Engineer: The target is a bacterial PD(D/E)XK endonuclease domain-containing protein.

Target sequence: MHSLNKGKMGELAVQKSLIEQGYNIYAPVVDSDQVDLVVELTSGTMKRVQIKTVTELKRGTSIEVSLTKYKNTNRIDVVAVYFLPKNIIAYYPYDNSHALSLAITTGKNNQTKNRKWFYSYDRFPEFS

Starting binder: GKLPEEEKDKAYQALLEEIKKNIVDDPDESDVISMAKPYFERFKRAFPGEPFSDEENAKLLASFKNVAISYLEELKKAQ

A model of the two together, with the target as the first chain:
Amino acid sequence: MHSLNKGKMGELAVQKSLIEQGYNIYAPVVDSDQVDLVVELTSGTMKRVQIKTVTELKRGTSIEVSLTKYKNTNRIDVVAVYFLPKNIIAYYPYDNSHALSLAITTGKNNQTKNRKWFYSYDRFPEFS
Amino acid sequence: GKLPEEEKDKAYQALLEEIKKNIVDDPDESDVISMAKPYFERFKRAFPGEPFSDEENAKLLASFKNVAISYLEELKKAQ
């Protein structure tokens, strides 16, 4: 395990998962720091995806990512979070927040209100 | 058939074991209860062609919560 390209692993894992779920997907021809993938919904609507690869839990309990560079850009619709150690993916419908915390384990006392659970987002979101 | 029911039981048990692995750091009971819901939803998604009545949903969700709470109680007794 000497590969240093964990971002590419996240891209491949998310692509594979979405293809297995039956989605048509598209990659940008020109690299950008905003959109890594586009997903076509059954309606024909296109959703722009940013992929984040995470290798460790914060304080042993949660996945935390910064989203500051996407806030107020109106460039992404979904953040796909690939957690490499467990080979699992969460698909968070982007809400213009500057950060995202997705819990995997329980935490210490008084850390329970309004937690977002990683496994609550294990499918691509539905859009109306 | 017999195989579909066995597969459902196996999936249920696997999710319960995963819940137990993720109960760490002496949590509040409320944290354990809130954790159980996404596992209940994962179970239902594994069998998308099966409708669940409101009563069946409530019983199944309660089963995930009760196993998680019982395990937390076991851990506290072992301390």

All structures and binding outcomes here are computed predictions, not measurements.

What does D26E+D28S+V32A do to the binder?

Analyst: D26 grazes target N109, D28 grazes target N110 and T112, and V32 just reaches target T106. Computed binding goes down sharply, and no reliable pose emerges. Such light contacts hardly explain that, so these residues may help shape the binder's loop and the adjoining helix 2.

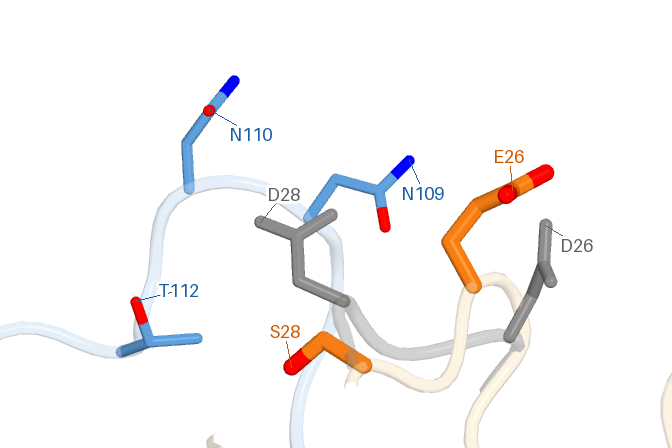
D28S and D26E near target N109, N110 and T112, with old side chains gray, new ones orange and target residues blue. The close-ups each come from a single predicted structure, whose polar contacts are dashed; the text goes by what most predictions agree on, which may be fewer bonds.

Engineer: What about R42M+A46R+G49E?

Analyst: R42, in helix 2, rests against target Y119, while A46 and G49 have no lasting partners. This design ranks far better and becomes the working design. M42 lies against target Y119 and D122, binder E18 gains a salt bridge to target K86, and binder N22 reaches target I104. Binder R45 sheds its like-charge contact with target R123, though binder S34 loses its hydrogen bond to target W117. Methionine may suit the aromatic ring, but it cannot take sole credit, even though R46 and E49 make no steady contact.

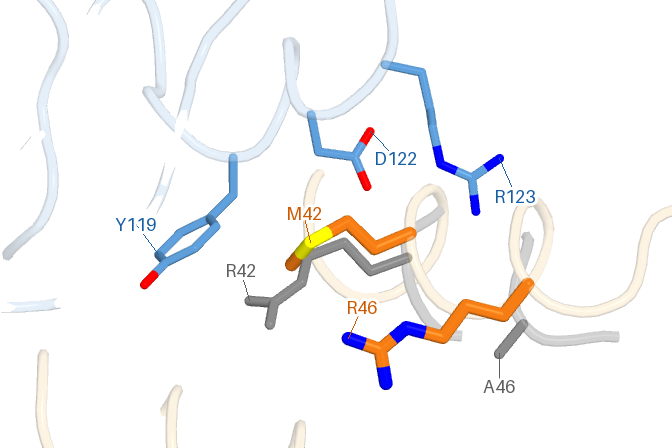
R42M and A46R with target Y119, D122 and R123.

Engineer: From there, how does M42K+R45Y+R46Q fare?

Analyst: M42 covers target Y119 and D122, R45 bonds to the former's backbone and pairs with the latter's charge, and R46 is free. The result is a far poorer predicted binder, with no dependable placement. Losing both the methionine packing and the salt bridge may be responsible.

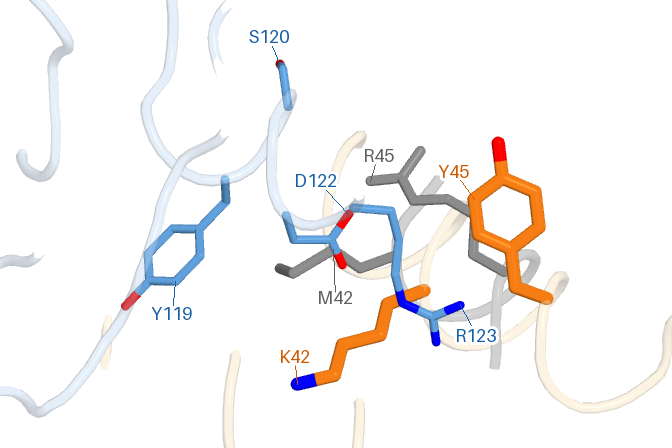
R45Y and M42K beside target Y119, D122 and R123.

Engineer: And E18F+Y39W+M42L?

Analyst: All three original residues meet target Y119, and E18, in helix 1, also pairs with target K86. The design ranks far worse, its pose uncertain. Larger rings and a branched leucine might crowd the target tyrosine.

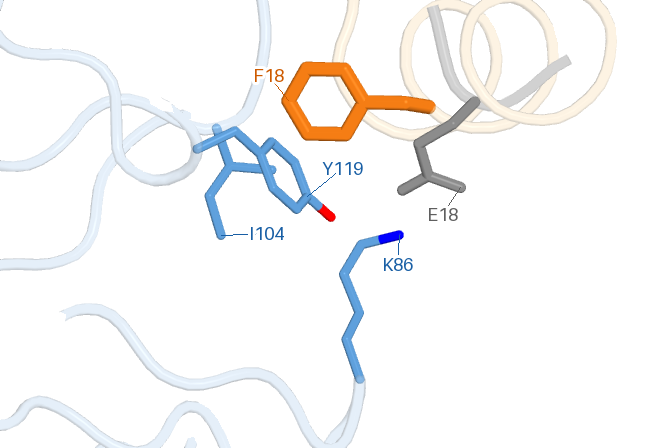
E18F near target K86, I104 and Y119.

Engineer: What happens with V24I+M35K+Y39E?

Analyst: V24, in the loop, touches target T105 and hydrogen-bonds through its backbone to T106. In helix 2, M35 lies against target T106 and W117, and Y39 against target Y119. The set is predicted to be severely damaging, leaving no clear pose. Charged groups probably fit this largely nonpolar patch poorly.

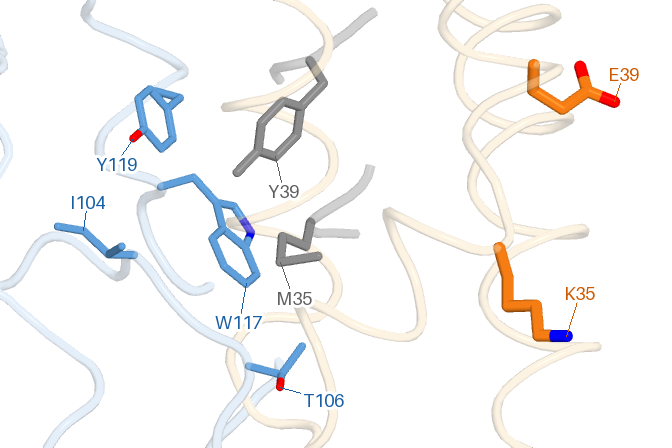
M35K and Y39E with target T106, W117 and Y119.

Engineer: How about D31E+S34D+R45K?

Analyst: D31 sits against target T106 and W117, bonds to the G107 backbone and forms a salt bridge with R115. Binder S34 skims target W117, and R45 holds target Y119 and D122. Computed binding falls steeply, without a trustworthy pose. Keeping the charges at 31 and 45 may not preserve their geometry, or the added acid may be unwelcome.

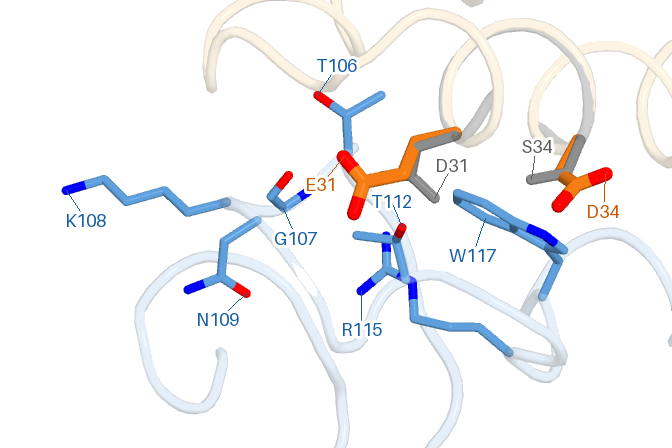
D31E and S34D near target G107, R115 and W117.

Engineer: What comes of E18K+P38D+R45M?

Analyst: E18 engages target K86 and Y119, P38 rests on target W117 and Y119, and R45 pairs with target D122. This ranks worse than the working design. The binder docks differently, with K18 near the like charge of target K58, D38 bonding to the backbone of target H98, and M45 against target S101, L102, A103 and R115. Removing the salt bridges and putting an acid by the rings probably disfavors the earlier pose.

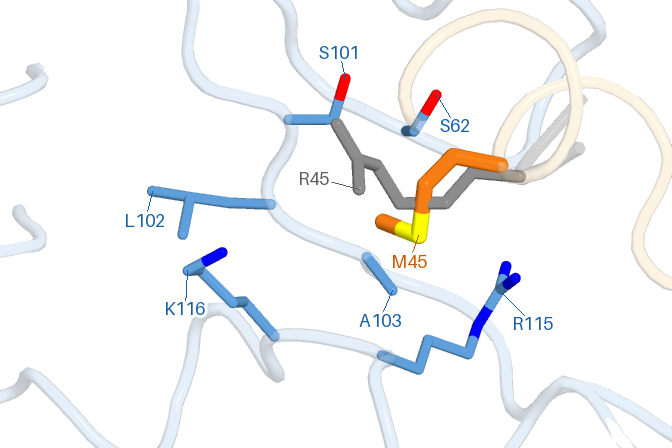
R45M with target S101, L102, A103 and R115.

Engineer: And D31G+M35A+Y39H?

Analyst: D31 links to target G107 and R115, M35 covers target T106 and W117, and Y39 meets target Y119. The design is a much poorer predicted binder and cannot be placed reliably. Smaller side chains likely strip away bonds and packing, and glycine may loosen helix 2.

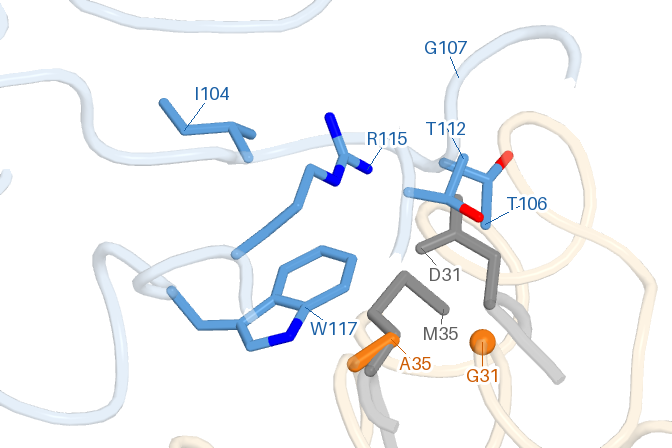
D31G and M35A beside target T106, R115 and W117.

Engineer: What does E18M+N22Q+P38V give?

Analyst: N22, in helix 1, touches target I104 and T105 and makes backbone hydrogen bonds with T106. Binder E18 and P38 both contact target Y119. Computed binding goes far down, and the pose is doubtful. A longer side chain at 22 could disturb the backbone pairing, or valine could crowd the target's rings.

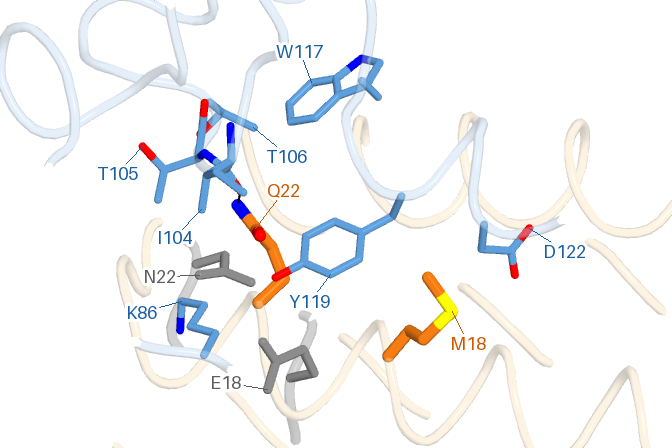
N22Q and E18M near target K86, T106 and Y119.

Engineer: How does P27M+M35Q+P38V compare?

Analyst: P27, in the loop, leans on target T106, while M35 and P38 share target W117. It ranks far worse, with no settled arrangement. The loop may lose proline's stiffness, while glutamine brings polarity to a packing site.

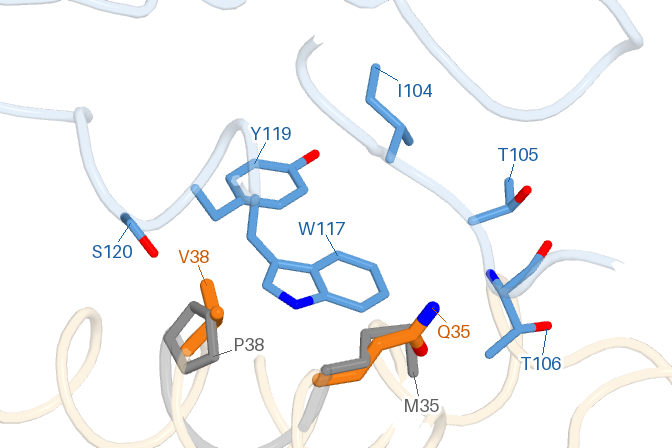
M35Q and P38V with target T106, W117 and Y119.

Engineer: What about N22S+V32D+S34T?

Analyst: N22 pairs with target T106, which V32 only brushes, and S34 skims target W117. These substitutions are predicted to be highly damaging, and no convincing complex forms. Serine may lose asparagine's packing, and aspartate might upset the binder's own fold.

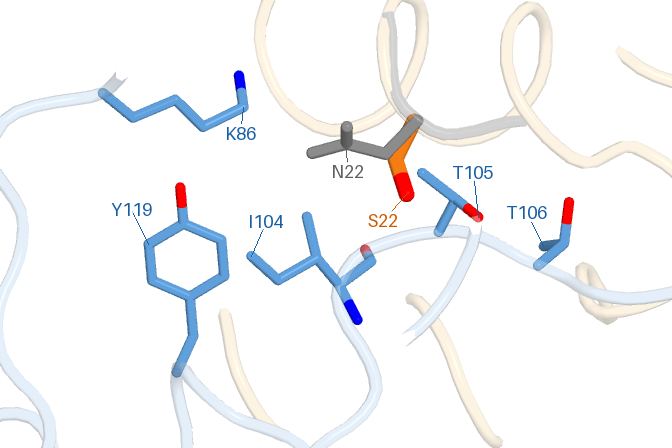
N22S beside target I104, T105 and T106.

Engineer: And N22V+V24T+D25P?

Analyst: N22 and V24 both offer backbone hydrogen bonds to target T106, and D25 lies against target K108. Computed binding drops heavily, leaving the pose unresolved. Valine and proline restrict backbone shape, which could misalign those bonds.

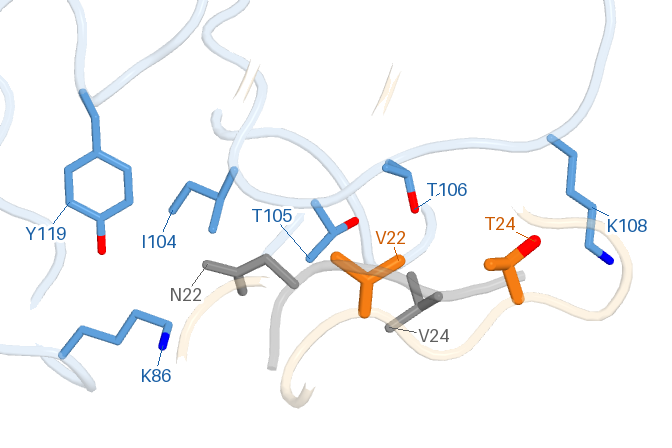
N22V and V24T near target T105, T106 and K108.

Engineer: Where does V24I+S34V+R45L land?

Analyst: V24 contacts target T105 and T106, S34 grazes target W117, and R45 bonds to target Y119 and D122. It ranks far worse, with no credible placement. The lost salt bridge may matter, but so may extra branched bulk at any of these positions.

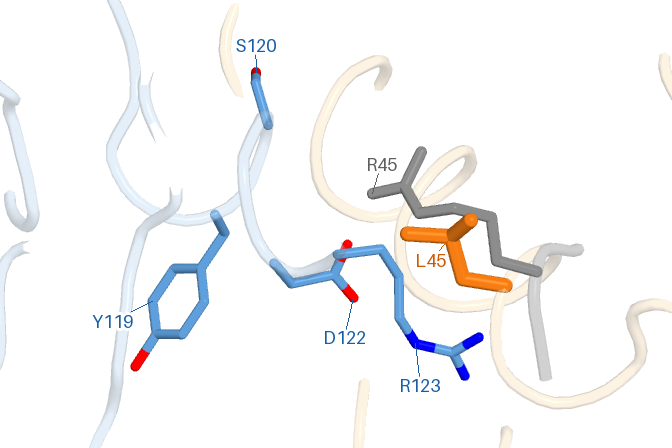
R45L with target Y119, D122 and R123.

Engineer: What follows from P27A+V32P+M35F?

Analyst: All three original residues meet target T106, V32 only faintly, and M35 also touches target W117. This is a far poorer predicted binder whose pose is unreliable. Proline may distort helix 2, and phenylalanine may be too bulky.

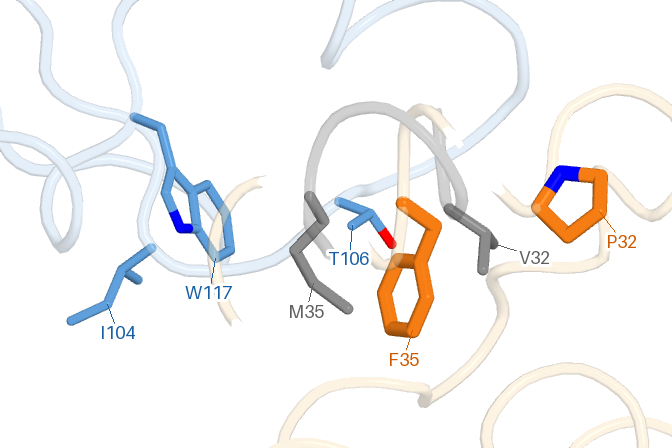
M35F and V32P beside target I104, T106 and W117.

Engineer: How about M35L+P38A+R45A?

Analyst: M35 lies on target T106 and W117, P38 on target W117 and Y119, and R45 bonds to target Y119 and D122. Computed binding goes up, making this the working design. L35 spans target W117 and Y119, A38 touches target W117, and A45 just reaches target R123.

Binder R46 takes over the salt bridge to target D122, while binder N22 and S34 gain hydrogen bonds to target Y119 and W117, respectively. E18 loses its bonds to the target, and N22 leaves target I104. Compact nonpolar side chains may seat helix 2 better, though no substitution is tested alone.

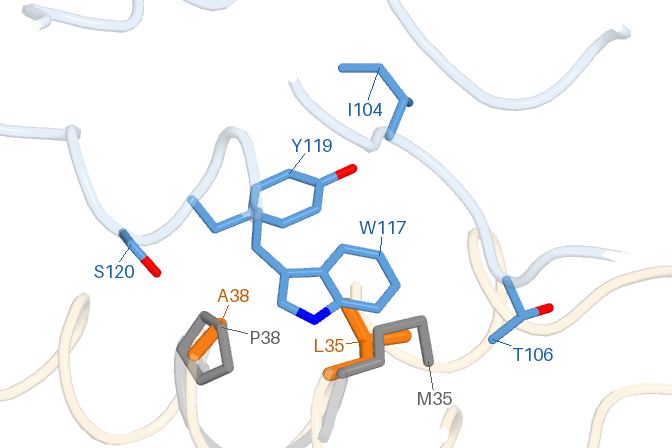
M35L and P38A near target T106, W117 and Y119.

Engineer: And D26E+P48A+S70E on that background?

Analyst: D26 brushes target N109, while P48, in a loop, and S70, in helix 3, have no steady partners. The design ranks far worse. E26 grazes target K108 and the other two still make no lasting contact, so the contacts do not explain the drop.

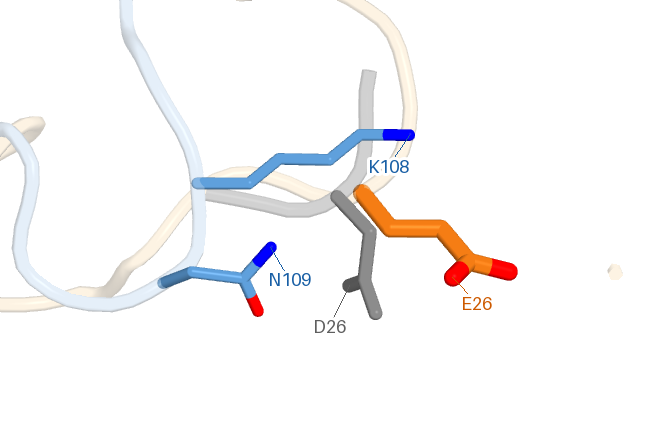
D26E with target K108 and N109.

Engineer: Which design is best overall?

Analyst: The one carrying R42M+A46R+G49E and M35L+P38A+R45A. It ranks far better than the start, with a confidently predicted interface.

Final binder: GKLPEEEKDKAYQALLEEIKKNIVDDPDESDVISLAKAYFEMFKARFPEEPFSDEENAKLLASFKNVAISYLEELKKAQ

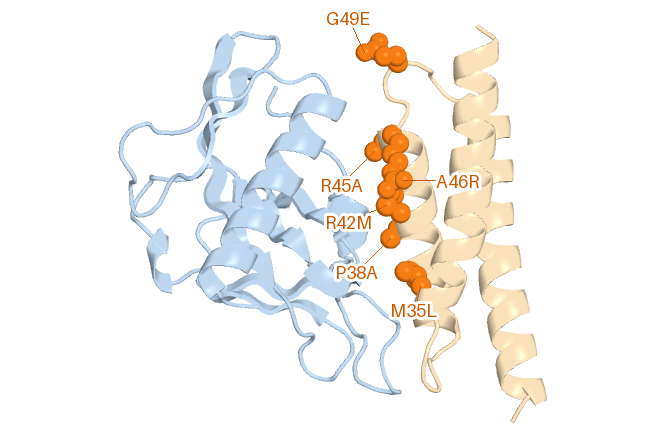
The whole final complex, with the target pale blue, the binder pale orange and side chains that differ from the start as orange spheres.

Engineer: What does this target want from a binder?

Analyst: The predictions favor backbone hydrogen bonds from binder N22 and V24 to target T106, with binder D25, P27 and D28 following the same target loop. They also favor a short acid at binder 31, reaching target G107 and R115.

Against target W117 and Y119, they favor uncharged side chains on helix 2: a hydrogen-bonding serine at 34, leucine at 35, a small residue at 38, tyrosine at 39 and methionine at 42. An arginine pairs with target D122, from binder position 46 in the best design and 45 earlier.

They disfavor designs that add charge or larger rings at that aromatic patch, or that alter binder N22 and the following loop, even where contact is light. Because the substitutions come in groups, each preference for a single position remains an inference.